# Editing a minibinder against an AP2/ERF domain-containing protein

The target is an AP2/ERF domain-containing protein.

Target sequence: MYCSKGDGMSNKERYTYESYRNMLQRCYNENCEHYDRYGGRGITVCDDWKKSFNTFLKDMGKRPKNHSLDRVNVDLGYSKENCRWTTQSEQIRNRGKTKSKYSNFRGVSYDKAKNKWLAFICFDKKTKYLGRYTTELEAAEAYNLEALELGMSNYFLNTRF

Starting minibinder: SRAEVYRRMLRLYLKGGKSLEYYAEGLADMFSEREMVSLLRKAKSPREREFVEAAITIKRRRQ

The predicted pose of the binder on its target:
Amino acid sequence: MYCSKGDGMSNKERYTYESYRNMLQRCYNENCEHYDRYGGRGITVCDDWKKSFNTFLKDMGKRPKNHSLDRVNVDLGYSKENCRWTTQSEQIRNRGKTKSKYSNFRGVSYDKAKNKWLAFICFDKKTKYLGRYTTELEAAEAYNLEALELGMSNYFLNTRF
Amino acid sequence: SRAEVYRRMLRLYLKGGKSLEYYAEGLADMFSEREMVSLLRKAKSPREREFVEAAITIKRRRQ
């Protein structure tokens, strides 16, 4: 539902609300055209944003012209740490890279814009973000430690440290 | 640091609900035999020694 506090809402705030609503549809509406690529894959929206468009607007700022909401790591959900406004040209350039170009470790990704390694783990069909790390190896270690804490089979652990 | 990773794995073993073998397999996956021999030399308690010895045994059997 759109927040009606937009009596003074600019066109940029309107575009920002459209991005917010579409994000929620992709994650939570099973009838949405793209649900299978988002909510159907376990992609979620952080609780603070689910509860409030104003929090989303505060965290992200207004959408610039010809920009779209982009997740830095496409295997993680929507959150302040994982989202940015980006152009389609930049998004297409980054999307052409495979996971193997960033890391062969399970649960490890790379945020090129911030020069940081991300760790995430999928357990019980849900993806959990584990943090940002200076090195690829630190992210891989974080994944393994969480997997062990969750009691996952050692088949899922990273090796070759 | 590798030392901090080891300390966290030891804590998981000491308070975890899984078997010694489960956590020792994890240690063997993440640490080389050389590293584990060094850890064994520094071990401070019987439980820590048992943990590292089990991991070394597992590593050697995988070779």

All structures here are predictions, and every effect on binding comes from scoring the interface by computer rather than from an experiment.

## Helix 2 and the target's L148 region

Round 1 applies Y22M/E25D/D29E to the binder and scores far below the starting design, our first reference. In the reference, Y22 lies against target L148, G151 and M152 and hydrogen-bonds to the M152 backbone. Binder E25 hydrogen-bonds to target N154, and binder D29 touches target T159. The variant has no reliable docked structure, so the damage cannot be traced to any one edit.

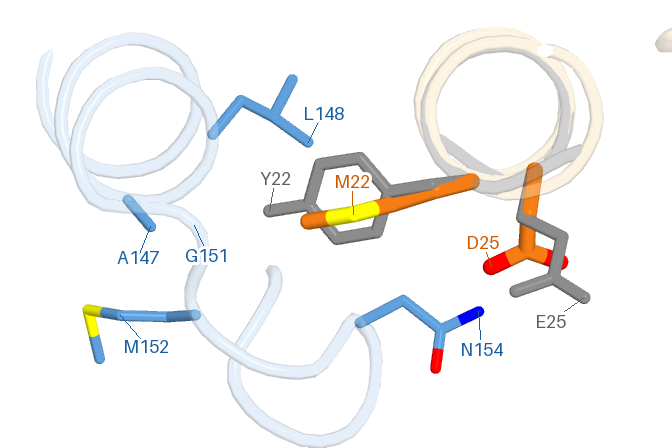
Y22M and E25D laid onto the reference pose near target L148, G151, M152 and N154, with old side chains in gray, new ones in orange and target residues in blue. In every panel, a dashed line is a polar contact in that particular model; only those that persist from model to model count as bonds in the text.

Round 2 tries Y22W alone, which also scores far below the reference. The prediction no longer settles on a binding mode. Tryptophan is aromatic and can donate a hydrogen bond, but its larger ring and differently placed donor probably suit the surface around target G151 and M152 less well.

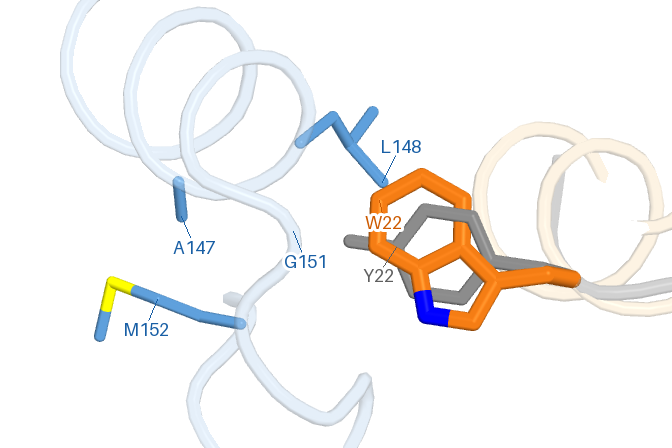
Y22W laid onto the reference pose beside target A147, L148, G151 and M152.

## The contacts around target E141 and L145

In round 3, R2L/R8F/M30S scores far below the reference, with no dependable pose. On helix 1, leucine cannot keep the salt bridge from binder R2 to target E141, and phenylalanine replaces a flexible arginine resting on target L145. On helix 2, serine is much shorter than M30, which reaches target E141, N144 and F161. Any of these could matter.

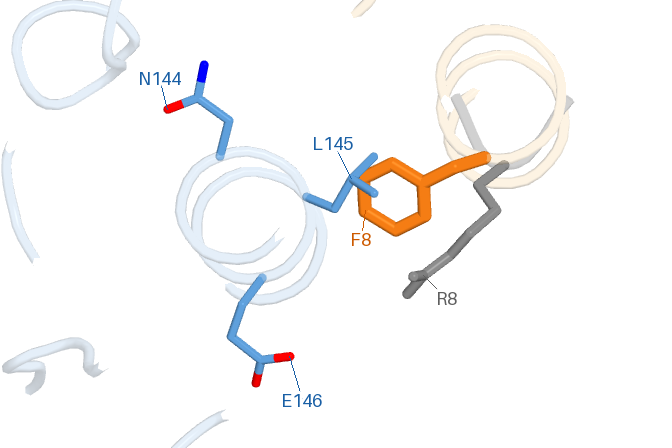
R8F laid onto the reference pose near target N144, L145 and E146.

Round 4 combines L12M/Y23W/M30L, and the score falls far below the reference. Binder L12 had rested on target E149, Y23 had grazed target L148, and M30 had lain against target E141, N144 and F161. The replacements are chemically similar, yet the complex becomes uncertain, and the old contacts do not reveal why.

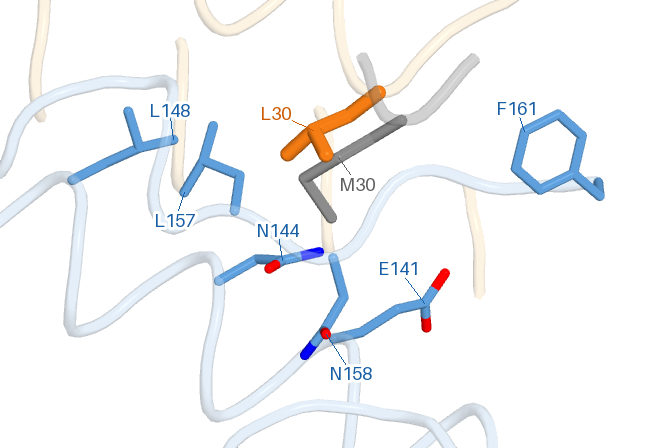
M30L with target E141, N144, L148, L157, N158 and F161.

E4Y, in round 5, scores about level with the reference and is not kept. Neither glutamate nor tyrosine at this helix 1 position makes a lasting target contact, which likely explains why so large a chemical change matters so little.

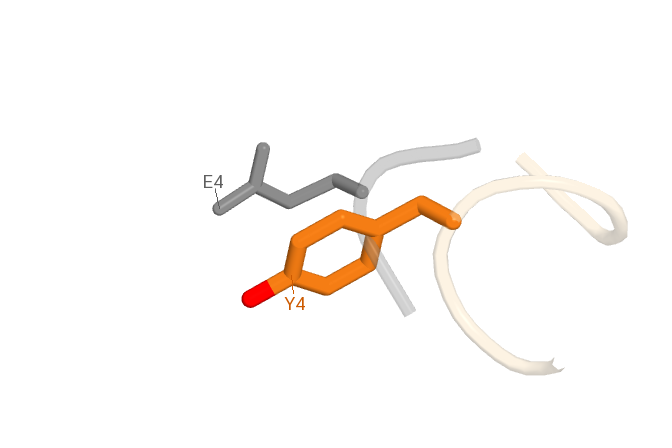
E4Y, with no target residue near enough to be drawn.

Round 6 makes R2K/R8K/E25M and roughly matches the reference, which stays. Binder K2 only brushes target E141 where arginine formed a salt bridge, while K8 still rests on target L145. Binder M25 trades a hydrogen bond to target N154 for packing against target R41 and N154. Either those polar bonds are dispensable or the new packing offsets their loss.

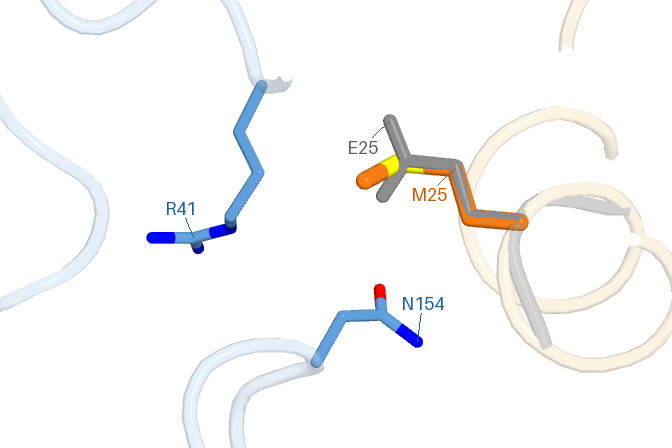
E25M near target R41 and N154, with the old binder laid onto the new pose.

## From target E149 to T159

With R2H/L12A/Y22F, round 7 scores far below the reference and yields no trustworthy complex. Histidine is shorter than binder R2 and usually uncharged, alanine removes most of the side chain facing target E149, and phenylalanine lacks the hydroxyl of binder Y22. It is tempting to blame that hydroxyl, but this combination does not isolate it.

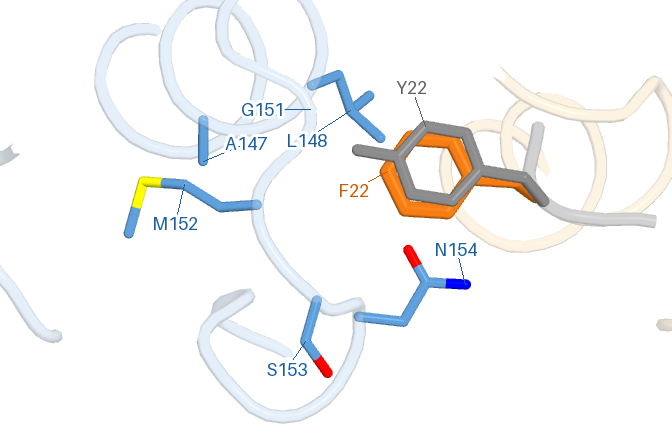
Y22F near target A147, L148, G151, M152, S153 and N154.

Round 8 tests Y22E by itself, and it lands far below the reference. No clear pose emerges. Glutamate replaces the ring that covered target L148, G151 and M152 with a negative charge. Together with Y22W, this suggests that the site needs both the shape and the chemistry of tyrosine.

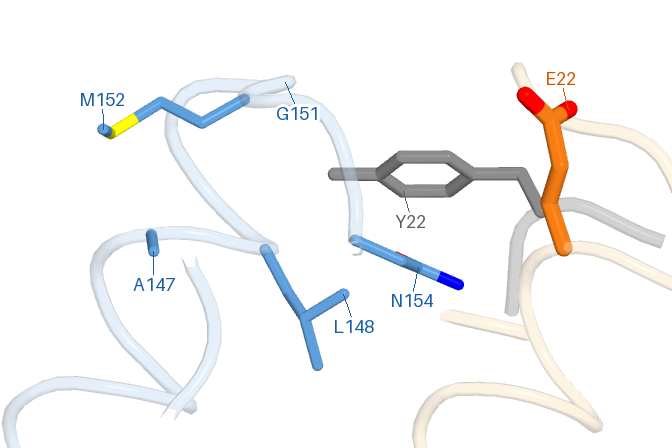
Y22E near target A147, L148, G151, M152 and N154.

K18M/D29R/R62K scores about the same as the reference in round 9 and is set aside. Binder R29 reaches target N154 and L157 as well as T159. Meanwhile M18, in the binder's loop, all but loses the lysine's contact with target G151, and the binder's E25 and M30 lose their respective links to target N154 and F161. Binder position 62 stays off the interface. The gains and losses may cancel.

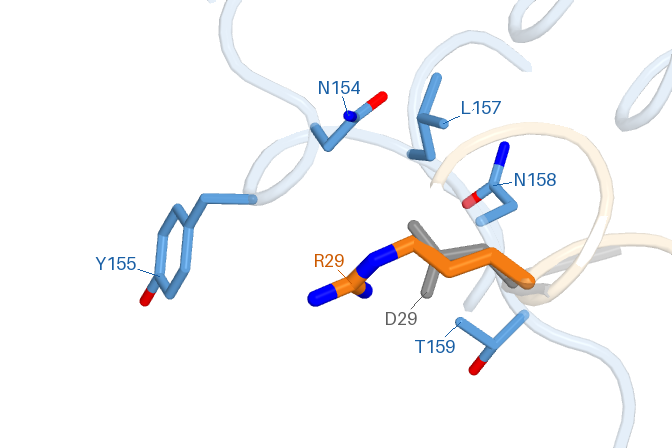
D29R with target N154, Y155, L157, N158 and T159.

Round 10 isolates L12A, which scores far below the reference. Without the leucine that lay against target E149, the binder finds no convincing placement. Position 12 seems to need a sizeable side chain, and this edit alone could account for round 7.

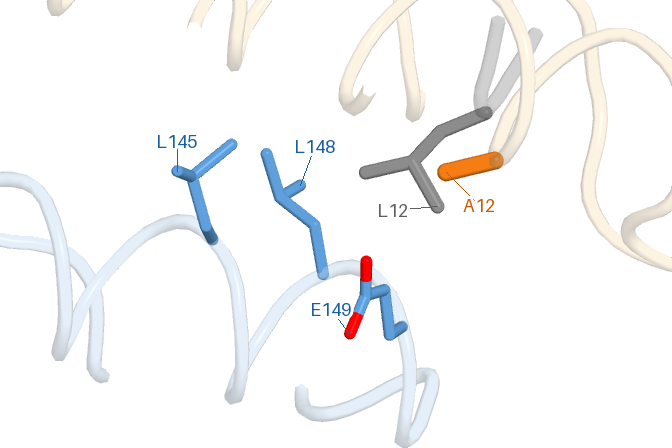
L12A facing target L145, L148 and E149.

Round 11 brings E4D/L12M/Y22A, and again the score is far below the reference, with the pose unresolved. Binder E4 had no stable contact, and methionine keeps a long nonpolar chain opposite target E149. Stripping the ring from binder Y22 is the likeliest cause, given the single edits at that position.

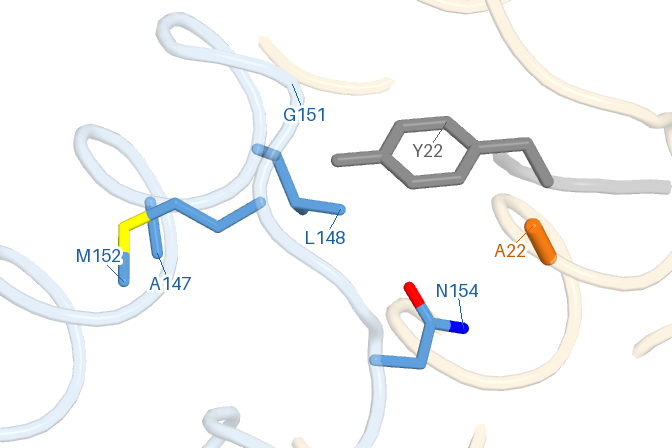
Y22A near target A147, L148, G151, M152 and N154.

## Where helices 1 and 2 meet the target

In round 12, M9V/G26L/M30K scores far below the reference and cannot be docked with confidence. Binder M9 had lightly touched target L145 and L148, and binder G26 had just reached target L148 and L157. Leucine may crowd that gap, or lysine may fit poorly where binder M30 met target N144 and F161. The effects cannot be separated.

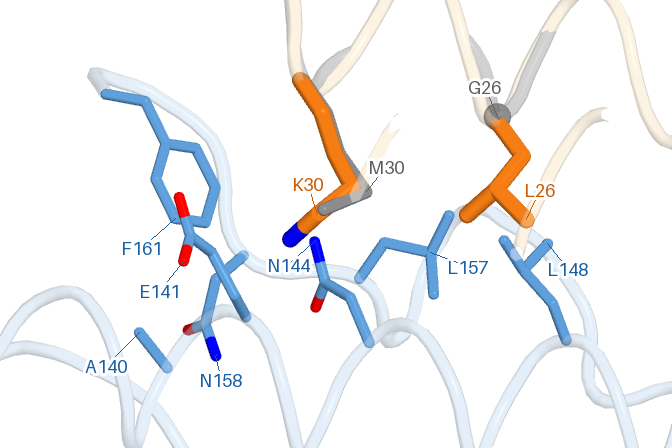
M30K and G26L laid onto the reference pose near target E141, N144, L148, L157 and F161.

Round 13 makes the single edit G26A, which scores above the reference. The added methyl group on helix 2 sits against target L148, and binder M9 now packs on that leucine too. Alanine plausibly fills a small hydrophobic gap, and it also favors a helix more than glycine does. This design becomes the reference.

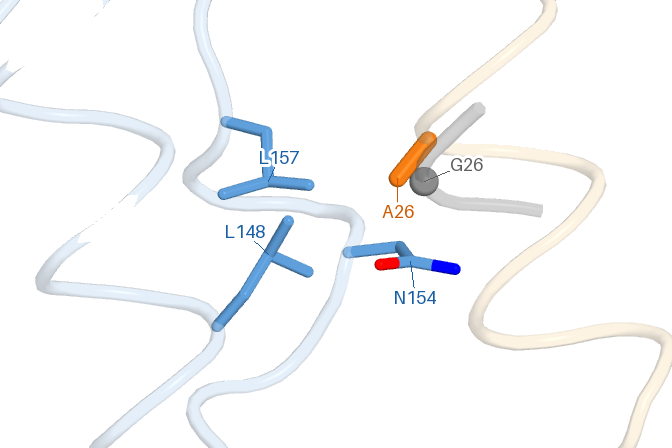
G26A beside target L148, N154 and L157.

L12M/Y22P/M30I, in round 14, scores far below the new reference and has no credible pose. Binder L12 had contacted target L148 and E149, and M30 target E141, N144 and F161. Y22 had both packed and hydrogen-bonded around target M152 and N154. Proline removes its ring and tends to distort helices, making it the main suspect, though not a proven one.

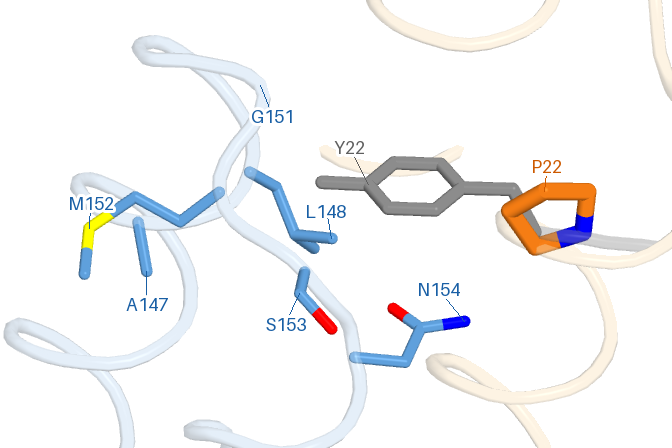
Y22P laid onto the reference pose near target L148, G151, M152 and N154.

Round 15 introduces K15R/D29T/A55G and scores above the reference. On helix 1, R15 forms a salt bridge with target E149, which lysine scarcely reached. Binder T29 keeps the contact with target T159, and G55, on helix 4, makes no steady contact. Target N154 gains a hydrogen bond from the binder's A26 backbone, while losing its bond to E25 and its packing with Y22. The salt bridge is an appealing explanation, but no edit is tested alone. All three carry forward.

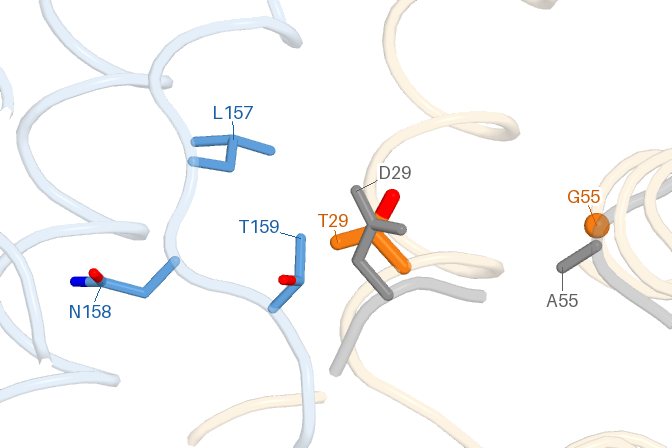
D29T and A55G, with target L157, N158 and T159 drawn.

Round 16 adds R11E/L12M/E35R, and the result scores above the reference. Binder M12 keeps leucine's contacts with target L148 and E149 and extends to L145, while binder R8 gains a salt bridge to target E149. Binder positions 11 and 35 have no persistent target contact, though their charge reversals could act indirectly. The trio enters the reference together. Methionine evidently can fit at 12, which points toward the accompanying edits in rounds 4, 11 and 14.

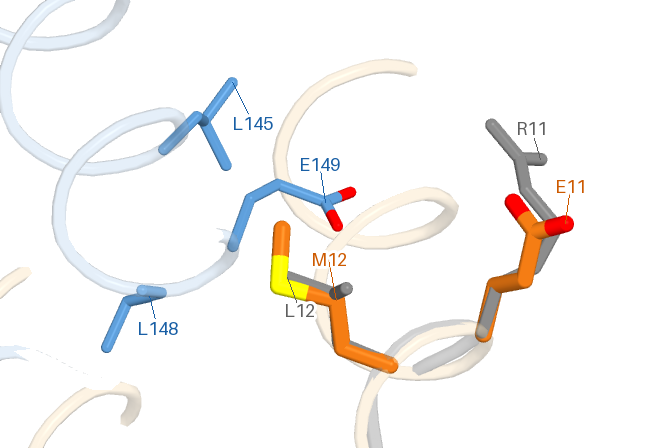
L12M and R11E near target L145, L148 and E149, with the old binder laid onto the new pose.

M30Q scores below the reference in round 17. Glutamine keeps the contact with target N144 and touches F161, but gives up E141. Binder Y22 regains its packing on target N154, while the A26 backbone loses its hydrogen bond there. Glutamine is close to methionine in length, so its polar tip may be the poorer match.

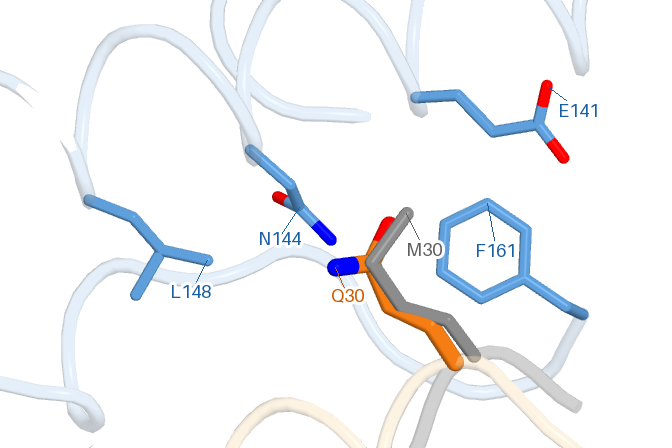
M30Q among target E141, N144, L148 and F161.

Round 18 tries R8K/M12I/A26V, which scores far below the reference. Binder K8 loses the salt bridge to target E149, and I12 no longer reaches target L145. Binder V26 touches target L157 as well as L148 but loses the backbone bond to N154. Binder Y22 loses its packing on target M152 and its own backbone bond to N154. New contacts from binder Y23 to target L148 and from E25 to N154 do not compensate. Branched valine may nudge helix 2 out of place, although the blame could be shared.

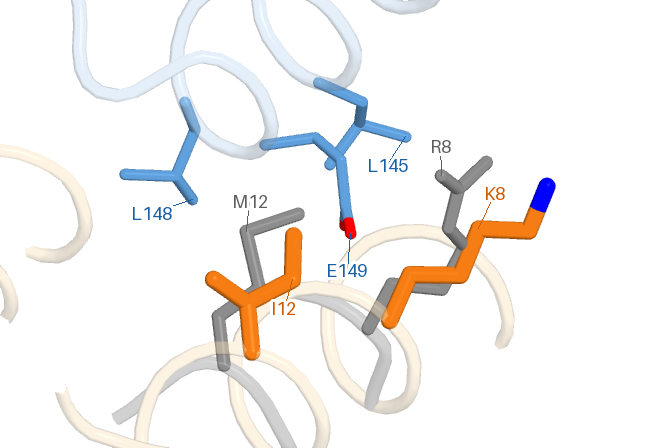
M12I and R8K facing target L145, L148 and E149.

## The interface as a whole

The best design is the one from round 16, carrying R11E/L12M/K15R/G26A/D29T/E35R/A55G. It scores far above the start, and its interface is predicted with confidence.

Final minibinder: SRAEVYRRMLEMYLRGGKSLEYYAEALATMFSERRMVSLLRKAKSPREREFVEAGITIKRRRQ

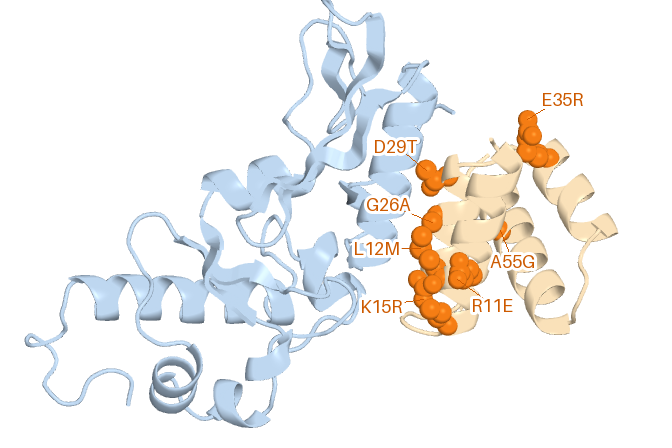
The final complex, with the target in pale blue, the binder in pale orange and side chains that differ from the start as orange spheres.

The predictions favor a binder that surrounds target L148 with closely fitted side chains. Binder position 22 calls for tyrosine, which covers target L148, G151 and M152 and hydrogen-bonds to the M152 backbone. Position 26 does well with alanine, the only edit that improves the score when tested alone. Position 12 needs a substantial nonpolar residue, leucine or methionine, with the binder's M9 and V5 adding packing on target L148 and L145, respectively. Methionine is preferred at binder position 30, against target E141 and N144.

Around this core, the best model pairs the target's acidic residues with binder arginines: R2 with E141, and R8 and R15 with E149. Their individual contributions remain untested. Binder K18 contacts target G151 and binder T29 contacts target T159, but these positions, like 25, appear more tolerant.

The predictions argue against replacing binder Y22, shrinking position 12 to alanine or putting glutamine at 30. Residues larger than alanine at 26 also look risky, though they appear only alongside other edits.